# Side-chain preferences at a nanobody interface with a UspA-family protein

A valine on a β-strand marked the binding site of the target, a nucleotide-binding universal stress protein of the UspA family from Chitinophaga. The starting nanobody gripped this valine with its CDR3 loop, while CDR2 reached an aromatic patch and a methionine-rich segment.

Target sequence: MKNILIPTDFSVRSLDMVKEAINNVQLHEPMNILLVHFFKMSDNMQELMMLSRRMKDYEHISEEYRNIISQLQKNYPARINNIRVECFYGSTVAVFKNFLFGNNISVIAYDEHYRFVKVNRNSIDPLNIIKKSGCTLLPLNTGSREENLRIKILRPAATA

Starting nanobody: QLQLVESGGGLVQPGGSLRLSCEASGFPVSRSNMGWYRQAPGKQRELVAYIASYGATVYADSVKGRFTISRDNAKNTVYLQMNSLRPEDTAIYYCAKIDVNLLVPPIAYWGKGTPVTVSS

Backbone model:
């Protein structure tokens, strides 16, 4: 099975990249998906309490986010073997390459136009590190024209 | 069956050095998130040093510059080199394997611990 990394900001909207990935990855077997949020390495020793930090991160992830992941796994069992969510702490390409190796990542799927929401001041935009990683890249497009058409239909032209 | 066996603790004078070892079985340390924790009498267990599966390291402020975490993948062992030891470093030191998937509540697997006493 192939291990696919997809960046996330823990928002429900960022999970659209998972939907696009299952439609665009041509595999004969289900994929393992690793959702990753990127932080710079902190000088603050909050990482010293790794279990309590992970509990805070665990509690920060919304029930809606978890429910959507559960539904994706339920609705696409031929495409998705499992989904995991992790944080990556580091701002260098070299450290990120080690992360990719340690997780057996075959492909990074991402939308280069997606605007990531910061979880905190240590959040970093992953795009530059991803592009320099040397890993196989799958560009995604989550900006659907269907959303624009739906907004257009829902706003009547009756006023001004 | 996951096992973590710490060794290398003992009695040492202030300013001395010790090297702790944590031999793992049942999983590869090269692909694992590992940490050293310590607990002094009457205090909460605290992280001392952490090494991510991808090699990044984190240290408590109280030990930065004195302690070094490392691993030997061939021996499936994690080390804590402790230099310039102080009486406040006296504690039982525990090795841990840490699960980092945020879809489940956090889990750690602990060793039995190895005692370190720093006294003049």
């Amino acid at each position: 099975m192939k291990n696919i990394l997809i960046p996330t900001d823990f928002s429900v909207r960022s999970l659209d990249m998972v939907k696009e990935a299952i439609n665009n990855v041509q595999l004969h077997e289900p994929m393992n998906i690793l959702l990753v949020h990127f932080f710079k390495m902190s000088d603050n020793m909050q990482e010293l309490m790794m279990l309590s930090r992970r509990m805070k991160d665990y509690e920060h992830i919304s029930e809606e986010y978890r429910n959507i992941i559960s539904q994706l796994q339920k609705n696409y069992p031929a495409r998705i073997n499992n989904i995991r969510v992790e944080c990556f702490y580091g701002s260098t390409v070299a450290v990120f390459k080690n992360f990719l190796f340690g997780n057996n990542i075959s492909v990074i799927a991402y939308d280069e136009h997606y605007r990531f929401v910061k979880v905190n001041r240590n959040s970093i935009d992953p795009l530059n590190i991803i592009k320099k990683s040397g890993c196989t890249l799958l560009p995604l497009n989550t900006g659907s024209r269907e959303e624009n058409l739906r907004i257009k239909i829902l706003r009547p032209a009756a006023t001004a | 069956q996951l096992q973590l066996v710490e060794s290398g603790g003992g009695l040492v004078q202030p300013g001395g050095s010790l090297r702790l070892s944590c031999e793992a079985s049942g999983f590869p340390v090269s692909r694992s998130n590992m940490g050293w924790y310590r607990q002094a009498p009457g205090k909460q267990r605290e992280l001392v040093a952490y090494i991510a599966s991808y090699g990044a390291t984190v240290y408590a402020d109280s030990v930065k510059g004195r302690f070094t975490i490392s691993r030997d993948n061939a021996k499936n062992t994690v080390y804590l080199q402790m230099n310039s030891l102080r009486p406040e470093d006296t504690a039982i030191y525990y090795c841990a394997k840490i699960d980092v998937n945020l879809l489940v509540p956090p889990i750690a697997y602990w060793g039995k611990g190895t005692p370190v006493t720093v006294s003049s």

All structures and outcomes were computed predictions, and none was confirmed by experiment. Residues are numbered sequentially along each chain, without an antibody numbering scheme. Each candidate was made from, and compared with, the best nanobody so far, called the template.

## The flanks of CDR2 and CDR3

The A56V candidate came out ahead in the prediction. In CDR2, Ala56 had only grazed target Met41, whereas valine packed against both Met41 and Val95. The binder's framework Leu47 also gained contact with target Gln46. The added methyl groups probably filled a hydrophobic gap, and this candidate became the template.

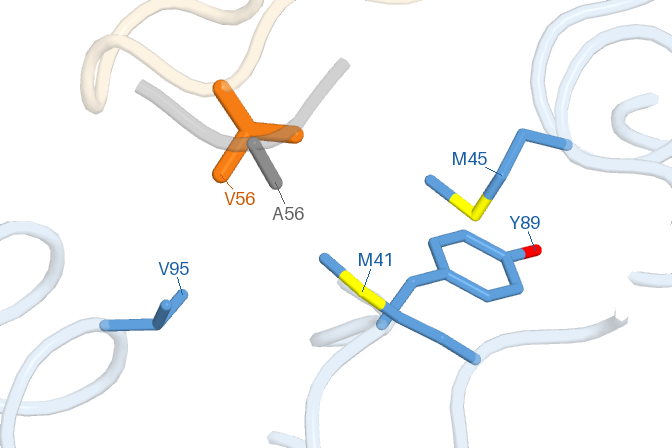
The A56V edit, with the old side chain in gray, the new one in orange, and target Met41, Met45, Tyr89 and Val95 in blue. Here and below, any dashes link polar atoms that lie close in one sampled model; only those that persist from model to model count as bonds in the text.

With V58A and A108I together, predicted affinity rose. CDR2 Val58 had rested on target Met45, Gln46 and Met49, and CDR3 Ala108 on target Leu51, but neither replacement held a consistent contact. The nanobody shifted and gave up other packing as well, so the contacts did not explain the gain. Both edits were carried forward.

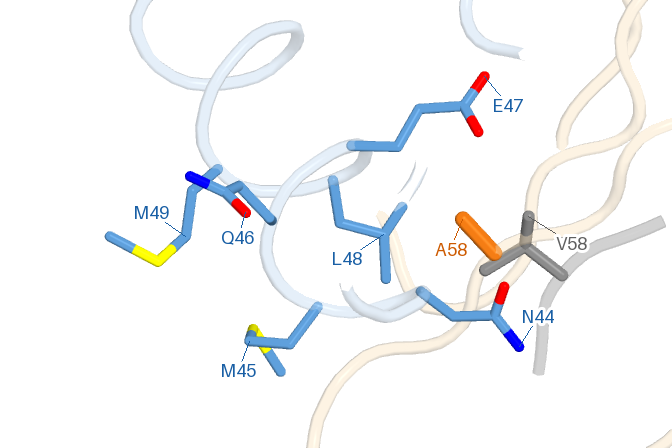
V58A beside the target segment from Asn44 to Met49.

V104A improved predicted binding. CDR3 Val104 had scarcely reached target Tyr58; with alanine, the pose changed and the backbone at this position hydrogen-bonded to target Arg54. Framework Tyr37 gained a hydrogen bond to the backbone of target Ser52, and binder Leu47 and Tyr50 settled on target Met49 and Leu48, respectively. Trimming a little-used side chain may have let the main chain approach more closely. The edit joined the template.

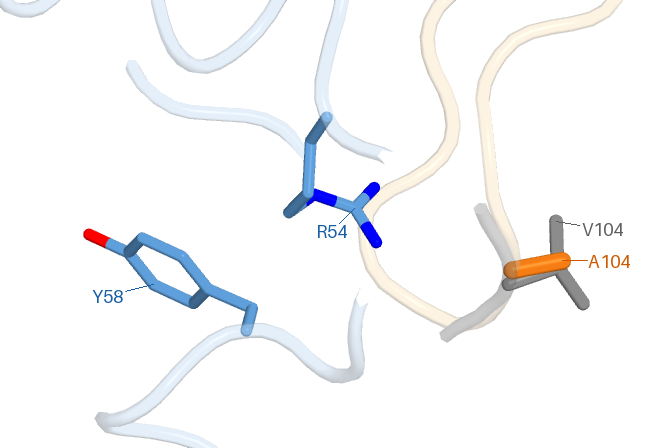
V104A with target Arg54 and Tyr58.

## The target's strands and aromatic patch

The N101M candidate scored far below the template and was dropped. CDR3 Asn101 had packed against target Arg84 and hydrogen-bonded to the backbone of target Val85, while its own backbone bonded to target Arg54. The methionine variant could not be placed reliably. A longer side chain without an amide was probably a poor partner for the strand's polar backbone.

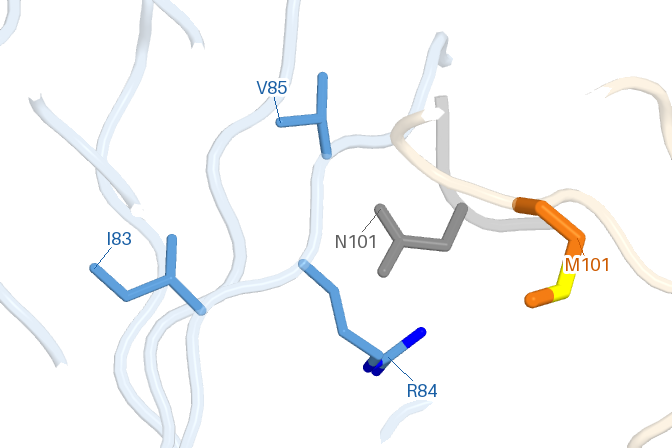
N101M alongside target Ile83, Arg84 and Val85.

For Y54R, the predicted effect was strongly negative, and the template stood. CDR2 Tyr54 had lain among target Phe88, Val95, Asn98 and Phe99, with a hydrogen bond to the backbone of target Tyr89. No dependable binding mode emerged with arginine. Its flexible, charged side chain likely could not replace a ring that offered both nonpolar surface and a well-placed hydroxyl.

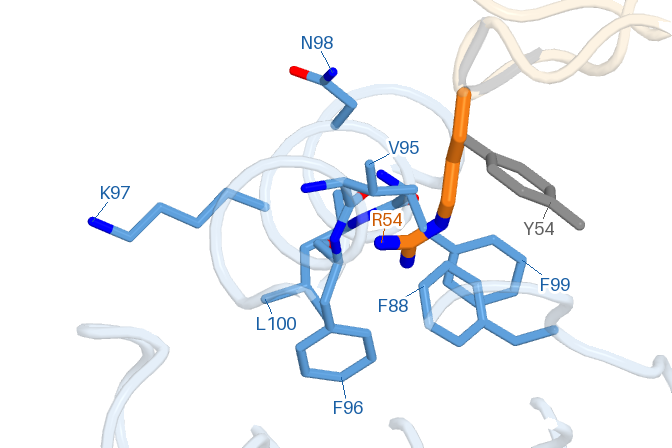
Y54R, with the variant laid onto the earlier design's pose, near target Phe88, Val95, Asn98 and Phe99.

Combining L102E with P106N greatly reduced predicted binding, and neither edit was kept. In CDR3, Glu102 preserved the backbone pairing with target Val85 and reached target Cys87, but lost the leucine's packing against target Leu51 and Tyr58. Binder Asn106 exchanged the proline's contacts with target Ser52 and Arg54 for a hydrogen bond to the target's Leu51 backbone, and the pose moved. Placing a charge among nonpolar neighbours was a plausible cost, although the edits were not separated.

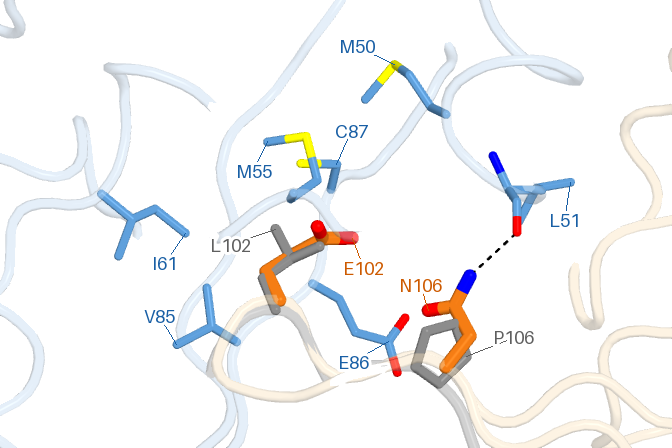
L102E and P106N with target Leu51, Met55, Val85, Glu86 and Cys87.

The candidate carrying V100N and L103Q came out far behind in the prediction and was set aside. The backbone of binder Val100 had bonded to target Arg84, and binder Leu103 had nestled against target Ile69 and Val85. With both positions polar, the modelled complex became uncertain. Loss of the leucine's hydrophobic packing may have contributed, as may an altered loop shape.

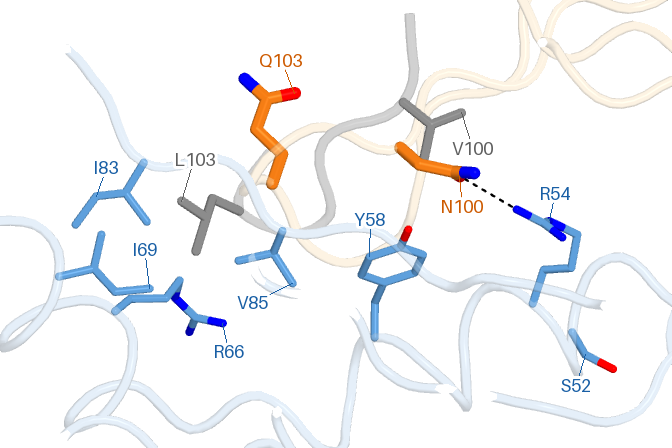
V100N and L103Q among target Arg54, Arg66, Ile69, Ile83 and Val85.

## CDR3 between helix and strand

Predicted affinity fell sharply with I98E, so the template kept isoleucine. Binder Ile98 had touched target Ser52, whereas glutamate formed a salt bridge with target Arg54. The nanobody moved, gaining some packing elsewhere, but CDR1 Arg31 lost its hydrogen bonds to target Asn104 and the Phe101 backbone. The new charge pair apparently could not repay the rearrangement or the cost of stripping water from a carboxylate.

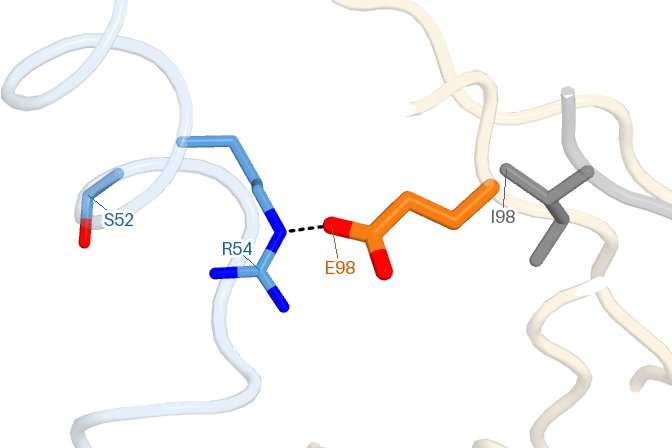
I98E next to target Ser52 and Arg54.

L102V scored below the template and was not retained. Valine maintained the backbone pairing with target Val85 and picked up target Met50, but no longer reached target Leu51 or Tyr58. In the altered pose, binder Tyr37 and Tyr50 also left target Ser52. This single edit suggested that hydrophobicity alone was insufficient here, and that leucine's length and shape mattered.

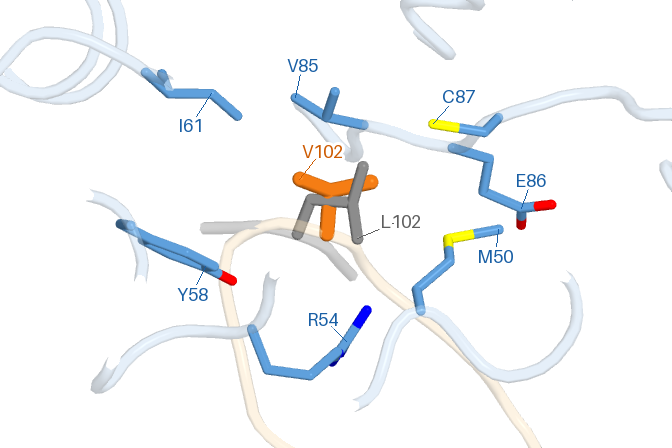
L102V with target Met50, Tyr58, Val85 and Glu86.

## Across the CDR2 and CDR3 surfaces

Y50F and Y54M together had a large negative predicted effect and were discarded. Binder Tyr50 had covered target Leu48 and Ser52, and binder Tyr54 had occupied the aromatic patch. The candidate, which lacked both hydroxyls and one ring, had no trustworthy placement. As with Y54R, the result was consistent with a need for tyrosine at that patch, but a contribution from Y50F could not be excluded.

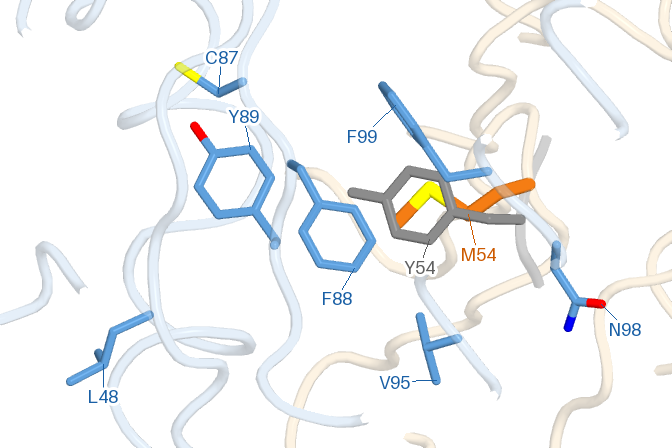
Y54M near target Phe88, Tyr89, Val95, Asn98 and Phe99.

When V56M was paired with L102F, predicted binding was much reduced, leaving the template as it was. Binder Met56 kept target Met41 and added Tyr89, while binder Phe102 traded target Leu51 for Cys87. The pose changed, and binder Arg31 lost its packing against target Phe101 and Gly102. One or both larger side chains may have displaced the nanobody despite finding local partners.

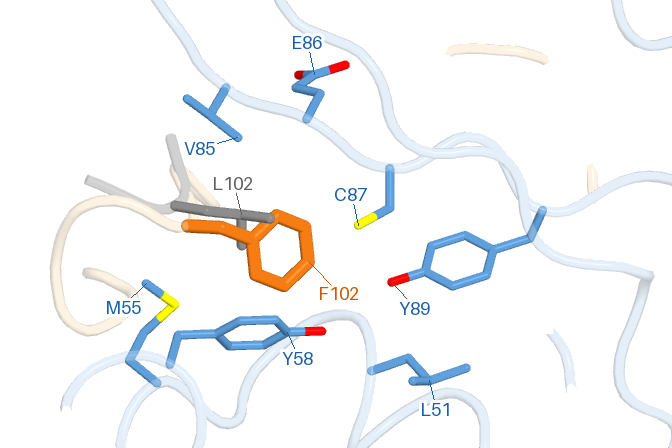
L102F among target Leu51, Tyr58, Val85, Glu86 and Cys87.

The L102N and P106M candidate scored far below the template and went no further. It replaced the binder leucine that spanned target Leu51, Tyr58, Val85 and Glu86, along with the proline beside target Ser52 and Arg54. Its position was too uncertain for new contacts to be assigned. Asparagine resembles leucine in size but is polar, and probably suited this site poorly; the methionine's share was unknown.

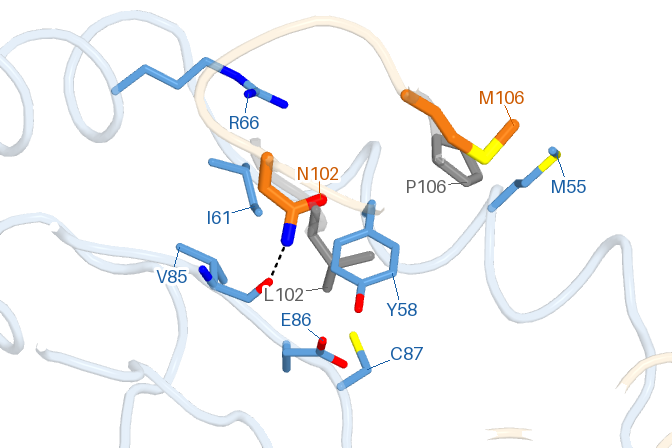
L102N and P106M with target Met55, Tyr58, Ile61 and Val85.

With V56T and A104E, predicted affinity fell steeply, and both edits were left out. Binder Thr56 still met target Met41, but binder Glu104 lost the backbone hydrogen bond to target Arg54 and merely brushed target Tyr58. Binder Arg31 parted from target Phe101 as the pose shifted. Glutamate thus behaved like the original valine, suggesting that binder position 104 favored a small residue, although the threonine may also have mattered.

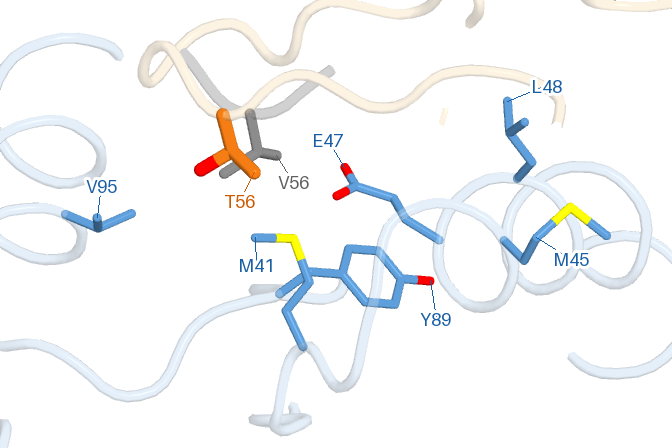
V56T beside target Met41, Met45, Tyr89 and Val95.

## The methionine-rich segment

A58V came out behind in the prediction, and alanine stayed. In the current template, binder Ala58 sat against target Met45 and Met49; valine contacted target Leu48 instead. New contacts from binder Leu102 to target Ile61 and Arg66 did not compensate. This reversal isolated one of the earlier paired edits and supported a benefit from alanine, perhaps because it fitted closer to the methionines.

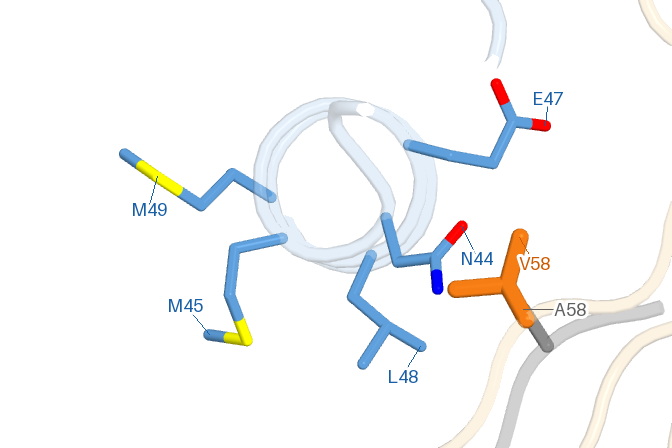
A58V with target Met45, Leu48 and Met49.

P106Q left predicted binding essentially unchanged, so the template retained proline. Glutamine kept contact with target Arg54 and hydrogen-bonded to the backbone of target Met49. Binder Tyr37 and Tyr50 lost their contacts with target Ser52, while binder Leu47 and Tyr50 gained packing against target Met45 and Met49, respectively. Gains and losses may have balanced, implying that loss of the Tyr37 hydrogen bond need not be costly by itself.

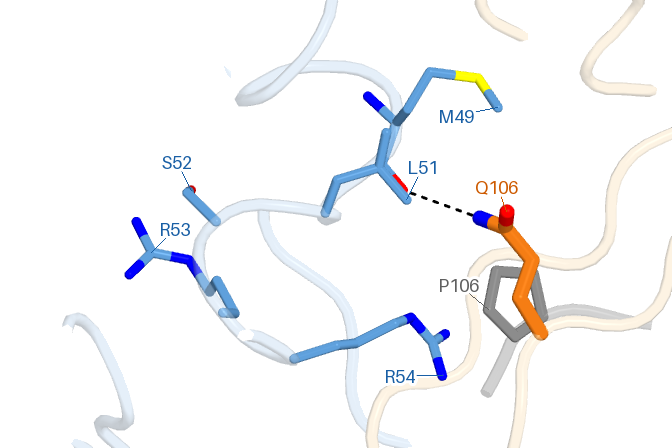
P106Q near target Met49, Leu51, Ser52, Arg53 and Arg54.

## The whole interface

The best design carried A56V, V58A, V104A and A108I. It came out far ahead of the start in the prediction, with a confidently modelled interface.

Final nanobody: QLQLVESGGGLVQPGGSLRLSCEASGFPVSRSNMGWYRQAPGKQRELVAYIASYGVTAYADSVKGRFTISRDNAKNTVYLQMNSLRPEDTAIYYCAKIDVNLLAPPIIYWGKGTPVTVSS

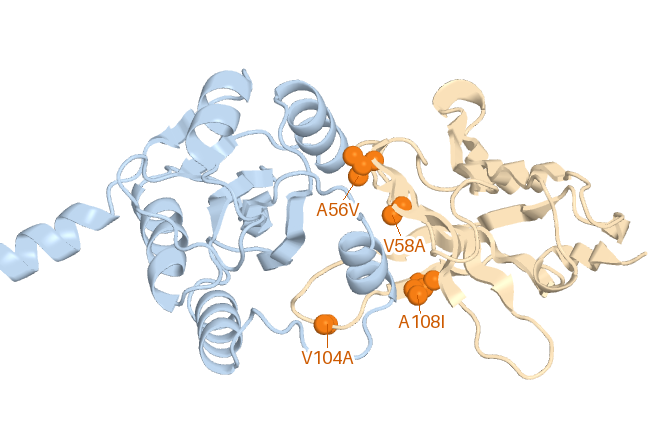
The final complex, with the target in pale blue, the binder in pale orange, and side chains that differ from the start as orange spheres.

The predictions favored a binder with two main anchors. In CDR2, Tyr54 supplied a ring and a hydroxyl to the target's aromatic patch. In CDR3, residues 100 to 103 followed the target strand at Arg84 and Val85, with a short amide at 101, leucine at 102 and, less certainly, hydrophobic residues at 100 and 103.

Around these anchors, the preferred binder residues were valine at 56, alanine at 58 and 104, and isoleucine over glutamate at 98. Position 106 tolerated glutamine, and the contribution of Ile108 remained unresolved. The predictions argued against replacing the anchoring tyrosine or asparagine, shortening Leu102, adding bulk where alanine allowed a close approach, and accepting a salt bridge at the expense of the wider interface.